# Nanobody mutations against a Salmonella cytoplasmic protein

Target, a cytoplasmic protein from Salmonella (possibly one domain of it): MLTNVKEIKAIDFFTTGISMVNDKDTAVLISELMLRFGKEVDESVAVVQSRCDEDEFKVYREAVGFIMDEMLIKIMNPLYEKHPEIKPKGLK

Starting nanobody, numbered sequentially rather than by an antibody scheme: EVQLQASGGGLVQAGGSLRLSCAASRSFFTFFIQGWYRQAPGKQRELVASILMSGNTDYPDSVKGRFAISRDNAENTVYLQMNSLKPEDTAVYYCNTVDAQLDGFWGQGTQVTVSS

Predicted complex (target, then binder):
Amino acid sequence: MLTNVKEIKAIDFFTTGISMVNDKDTAVLISELMLRFGKEVDESVAVVQSRCDEDEFKVYREAVGFIMDEMLIKIMNPLYEKHPEIKPKGLK
Amino acid sequence: EVQLQASGGGLVQAGGSLRLSCAASRSFFTFFIQGWYRQAPGKQRELVASILMSGNTDYPDSVKGRFAISRDNAENTVYLQMNSLKPEDTAVYYCNTVDAQLDGFWGQGTQVTVSS
Repeated sequence: MLTNVKEIKAIDFFTTGISMVNDKDTAVLISELMLRFGKEVDESVAVVQSRCDEDEFKVYREAVGFIMDEMLIKIMNPLYEKHPEIKPKGLK
Repeated sequence: EVQLQASGGGLVQAGGSLRLSCAASRSFFTFFIQGWYRQAPGKQRELVASILMSGNTDYPDSVKGRFAISRDNAENTVYLQMNSLKPEDTAVYYCNTVDAQLDGFWGQGTQVTVSS
């Protein structure tokens, strides 16, 4: 439950434009982690597609989609805005 | 490698509409970000619409409210509905896909020409 208490953490962080990670070596480690996690989660969608029925696949794929979007929006985009030199070539 | 085939371009009068299509050679479950870009002669290629795996969309102010991106996962096809077209929308339109490993793939362009 979103409690609406006065503790407005990650949302205020992004609305103020404060960088997620200033240290470049740490940003590289986090970027590599995000890429590995994205790859493995994407591969799990293929497993569910091949082994589960269509309705289960659709529900699982939707859940993965929200997770990957949040990784991109909340972590990767702010990370690469601060450190554009480590941004993957496929991202514009 | 993913093959992308864009179609639906052509000549249209100002105020008219066009619908572009981008068909992919394999299932969209491996695609993370899909988008449409355009490039007019002498200008840089610019984003005109993007759609994320969840269905979240984004548009620059120049086309917001006139263009709509959508996706049909069953047909592995991404669409760009372009309404209220203006001569400044004249460009070659390209579709782009970014997979979960963040590798990018481009389709061949389709020409859109808007006459006054």

All structures and binding effects here are computed predictions, not measurements, and may be mistaken.

1. L102D, in CDR3, ranked lower than the starting nanobody, which remained the working design. The leucine had rested against target L35, M76, P88 and L91 and shared a backbone hydrogen bond with G90. The aspartate candidate could not be placed reliably, plausibly because this greasy patch offered nothing to compensate for burying a charge.

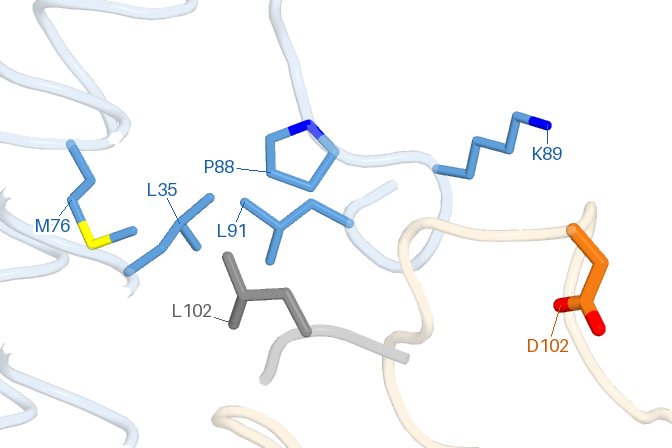
L102D beside target L35, M76, P88 and L91, with the old side chain gray, the new one orange and target residues blue. These views use one predicted model apiece and draw its polar contacts as dashes; a bond that most other predictions lack is treated as absent in the text.

2. G104Y, also in CDR3, was predicted to be deleterious and was dropped. The glycine had only grazed target G90, and with tyrosine no dependable binding geometry emerged. A large ring may have been hard to fit beside the target's C-terminal stretch.

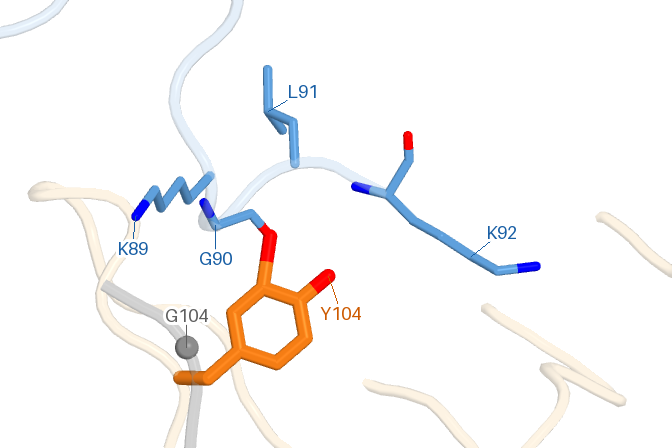
G104Y with target K89, G90, L91 and K92.

3. F29M, in CDR1, was predicted to be neutral and was not adopted. Phenylalanine had lain across target V45, A46, Q49, F57 and R61, whereas methionine reached only Q49 and F57. The smaller footprint had no apparent cost, suggesting that the ring contributed less than its contacts implied.

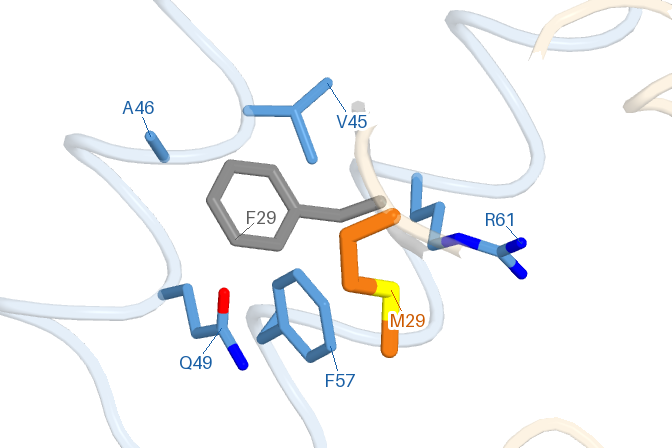
F29M with target V45, A46, Q49, F57 and R61.

4. G104N ranked higher and became the working design. Where glycine had hardly touched the target, asparagine hydrogen-bonded to the backbone of G90. Binder T30 also gained a hydrogen bond to target D42, although binder V98 lost its packing on G90 and L102 its backbone bond there. A compact amide seemed to suit this stretch of target backbone better than either glycine or bulky tyrosine.

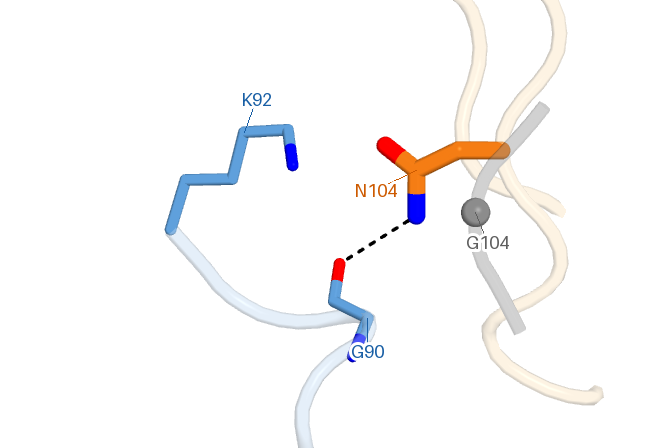
G104N near target G90 and K92.

5. F29M/T30N/L52Y, spanning CDR1 and CDR2, ranked far lower and was discarded. In the working design, F29 touched target F57, T30 hydrogen-bonded to target D42, and L52 lay against target D69, L72 and I73. The candidate had no reliable placement. The earlier neutrality of F29M cast suspicion on a disturbed bond at position 30 or crowding at 52, but neither mutation was tried alone.

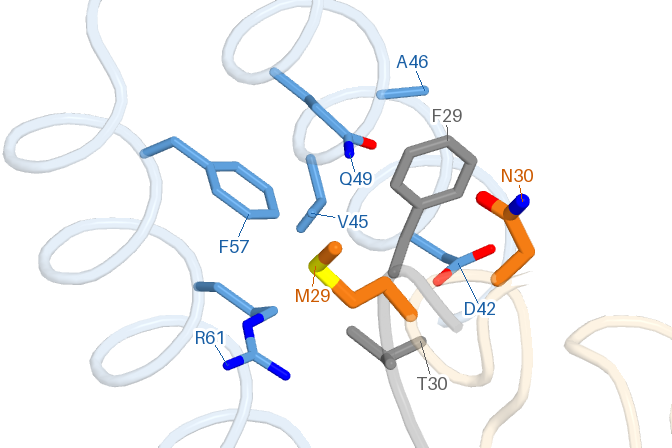
F29M and T30N with target D42, V45, F57 and R61.

6. L102T was predicted to be beneficial and was carried forward. Leucine had contacted target L35, P88 and G90; threonine sat against P88 and L91, while binder F32 gained contact with target M76. A short, uncharged side chain may have let the neighboring loop settle closer. Unlike aspartate, threonine also offered a methyl group to the nonpolar surface.

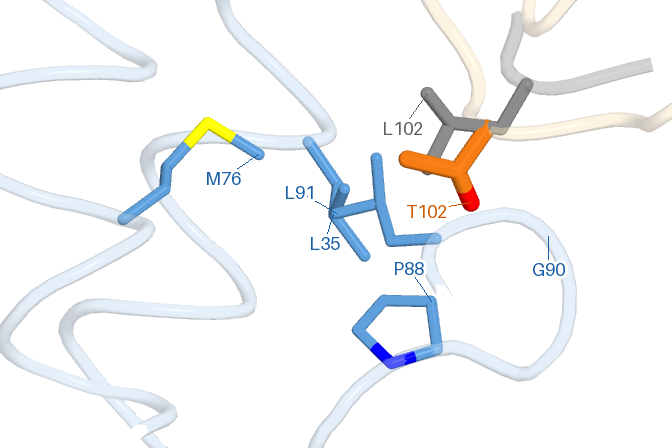
L102T among target L35, M76, P88, G90 and L91.

7. The CDR1 combination F28M/F31M/F32L ranked much lower, leaving the working design unchanged. Binder F28 had leaned on target F57 and F31 had brushed target M68, but neither methionine held a lasting contact. At position 32, leucine kept target M68 and lost L72 and M76. Reduced coverage of that hydrophobic surface was a plausible cause, though the three ring replacements could not be judged separately.

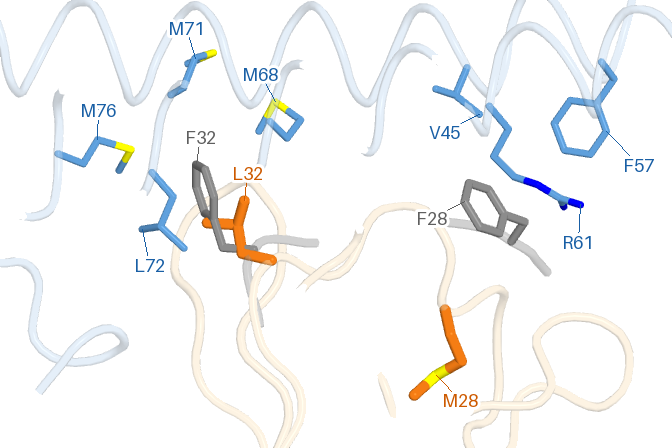
F32L and F28M with target F57, M68, L72 and M76.

8. The reversion N104G was predicted to be strongly deleterious, so asparagine stayed. Glycine removed the side chain that had touched target G90 and hydrogen-bonded to its backbone, and the complex could no longer be modelled with confidence. This supported the reading of candidate 4, in which the amide appeared to help anchor CDR3.

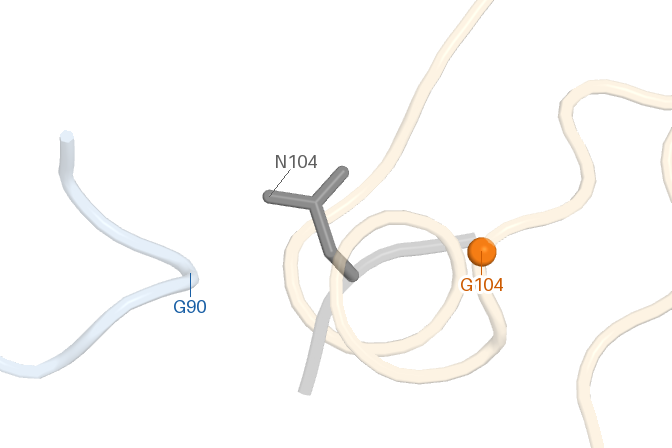
N104G next to target G90.

9. With M53L, in CDR2, the candidate ranked far lower and was set aside. Methionine had contacted target R61 and G65; leucine contacted G65 and M68 and kept the backbone hydrogen bond to D69. Binder L52 also lost its contact with target L72. The shorter, branched side chain may have lacked the reach for R61 and shifted the loop, although these modest changes only partly explained so large a drop.

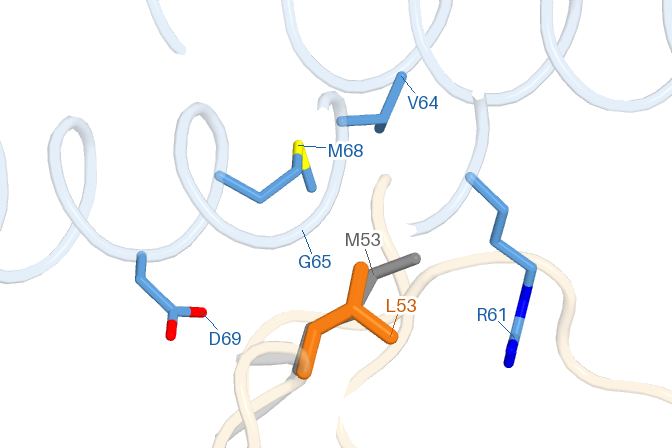
M53L with target R61, G65, M68 and D69.

10. F32W ranked higher and entered the working design. Tryptophan retained the phenylalanine's contacts with target M68, L72 and M76 and added G38, M71 and L91. The larger ring system probably filled this methionine- and leucine-rich hollow more completely. That reading also fitted the shrunken footprint of leucine in candidate 7.

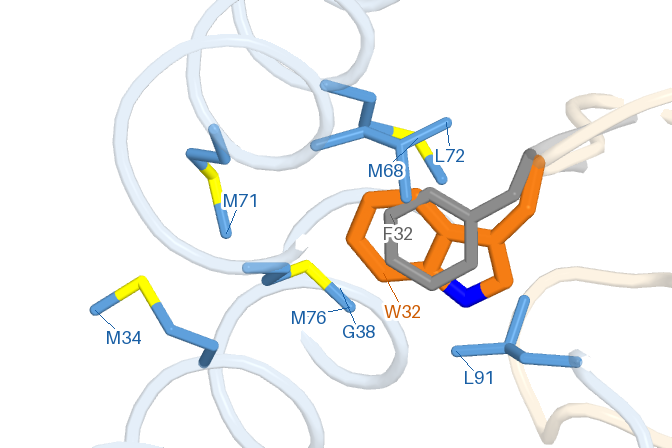
F32W among target G38, M68, M71, L72, M76 and L91.

11. L52N was predicted to be highly deleterious and was not kept. Leucine had spanned D69, L72 and I73 on a target helix, while asparagine touched only L72. In CDR1, F29 exchanged target A46 and Q49 for R61, and T30 lost a backbone hydrogen bond to target D42; binder M53 gained target M68. A polar amide was probably a poor cover for the aliphatic L72 and I73, despite being close to leucine in size.

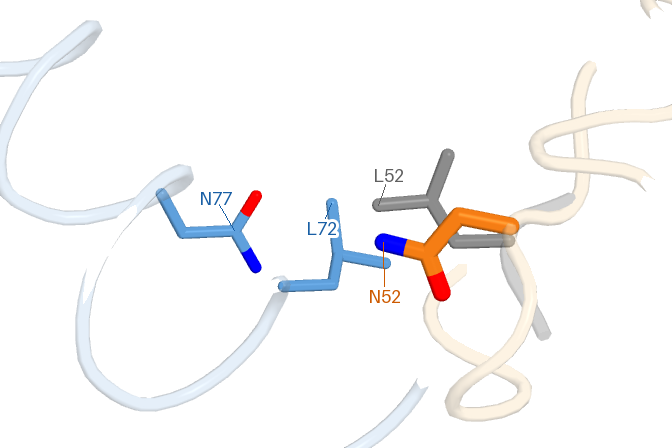
L52N near target L72 and N77.

12. V98T, in CDR3, ranked far below the working design, which kept its valine. Both side chains only skimmed target G90 and L91, so the local contacts did not explain the result. Farther away, binder F29 lost target A46, Q49 and F57, and binder W32 gained a hydrogen bond to the backbone of target M68. Replacing a methyl with a hydroxyl may have disturbed the packing that supported the loops.

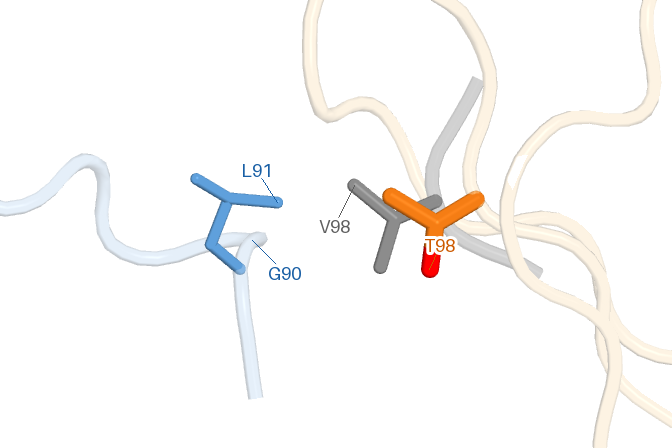
V98T beside target G90 and L91.

13. F29S ranked about level with the working design and was not taken up. The ring's packing on target V45, A46, Q49 and F57 gave way to a hydrogen bond from the serine backbone to R61. Binder T30, M53 and V98 picked up contacts with target V45, R61 and G90, respectively, which may have compensated. As with methionine, position 29 appeared not to need an aromatic ring.

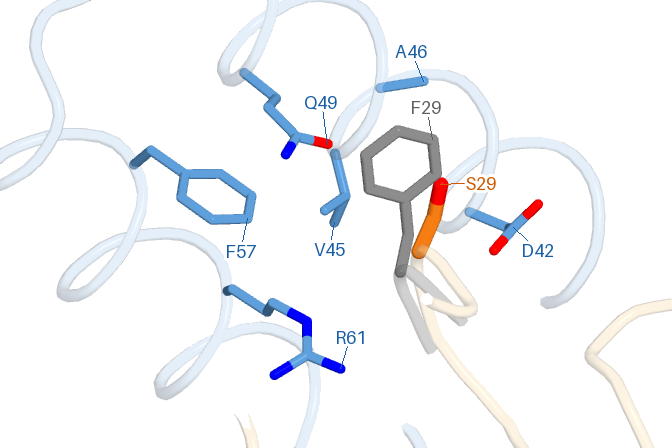
F29S with target V45, A46, Q49, F57 and R61.

14. F29L/M53F/S54T was predicted to be beneficial, and all three mutations joined the working design. L29 kept target V45, A46 and F57 but not Q49. F53 stretched over target R61, E62 and G65, where methionine had by then touched only G65, and preserved the backbone bond to D69. Like serine, T54 lay against target F66 and D69 and bonded to D69 through both backbone and side chain. Binder T30 lost its packing on target D42. The broader helix coverage by F53 was a plausible source of the gain, but no candidate isolated it.

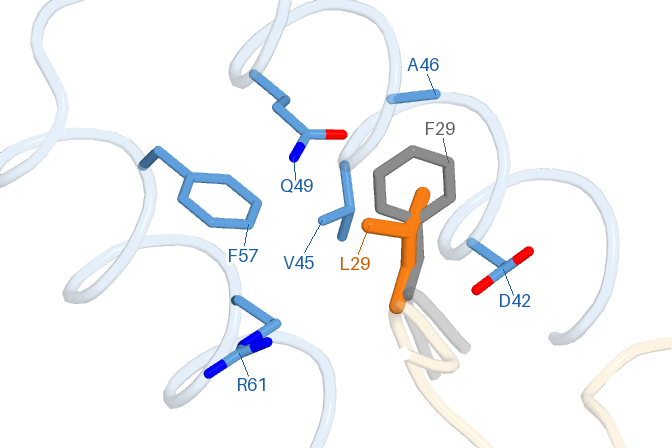
F29L with target V45, A46, Q49 and F57.

15. A100Y, in CDR3, ranked lower, and alanine was retained. Alanine had touched only target D42, whereas tyrosine also reached G38, V41, V64 and M68. Binder T30, W32 and Y37 made new contacts too, but T30 lost its backbone bond to target D42 and its packing on M68, and L29 lost target V45. The ring may have competed with CDR1 for the same space, adding contacts at the expense of more useful ones.

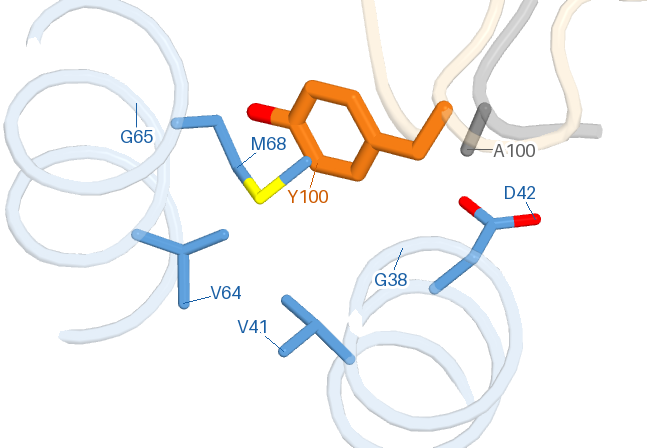
A100Y among target G38, V41, D42, V64 and M68.

16. F28R/N56Q/T102V, one mutation in each CDR, was predicted to be strongly deleterious and was rejected. R28 rested on target Q49, where phenylalanine had grazed R61. Position 56 still only brushed target I73, and V102 met target G90 and L91 as threonine had. Binder W32 and Q101 gained hydrogen bonds to target D69 and D42, respectively, while binder T30, W32 and F53 lost packing on target M68, G38 and R61. Looser packing may have outweighed the new bonds, but no single mutation could be blamed.

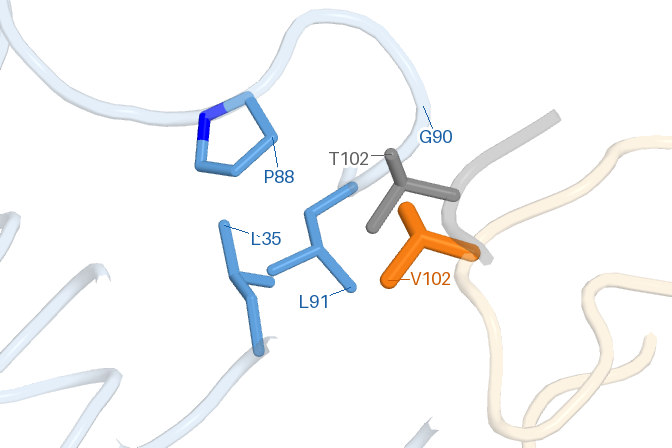
T102V with target L35, P88, G90 and L91.

17. T54P, in CDR2, ranked much lower and was not adopted. Proline still lay against target F66 and D69, but the threonine's hydrogen bonds to D69 disappeared. Proline has neither a backbone NH nor a hydroxyl, so it probably left the carboxylate partly covered and short of partners. Its rigid ring may also have strained the loop.

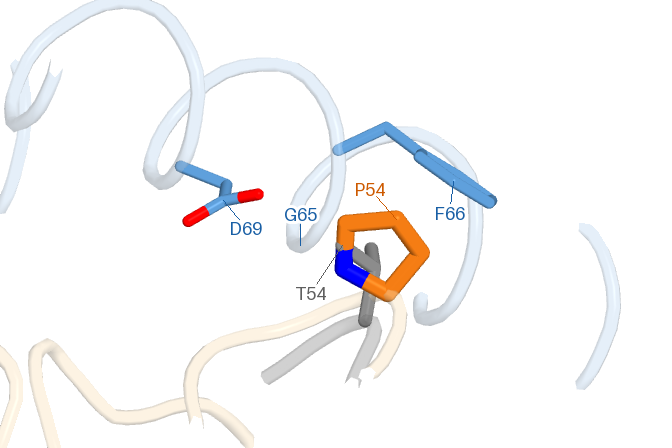
T54P beside target G65, F66 and D69.

The best design overall was candidate 14, which carried F29L/F32W/M53F/S54T/L102T/G104N. It ranked far higher than the starting nanobody, and its interface was predicted with confidence.

Final sequence: EVQLQASGGGLVQAGGSLRLSCAASRSFLTFWIQGWYRQAPGKQRELVASILFTGNTDYPDSVKGRFAISRDNAENTVYLQMNSLKPEDTAVYYCNTVDAQTDNFWGQGTQVTVSS

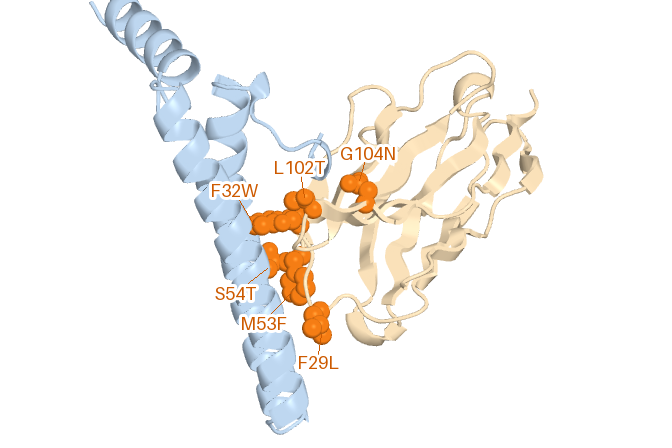
The whole final complex, with the target pale blue, the binder pale orange and side chains that differ from the start as orange spheres.

Against this target, the predictions favored a hydrophobic center with well-placed hydrogen bonds around it. At the center, tryptophan at binder position 32 covered target M68, M71, L72 and M76, and leucine at 52 covered target L72 and I73. Position 53 did well with methionine or phenylalanine along the helix near target G65, though phenylalanine was tried only in combination. The favored polar anchors were serine or threonine at 54 for target D69 and asparagine at 104 for the backbone of target G90. Threonine at 30 bonded to target D42 but was never varied alone. Position 102 did best with small, uncharged threonine, while position 29 tolerated quite different side chains.

The predictions disfavored aspartate at binder position 102, polar replacements for L52 or V98, leucine at 53, proline at 54, tyrosine at 100 or 104, a return to glycine at 104, and removing the rings at 28, 31 and 32 together.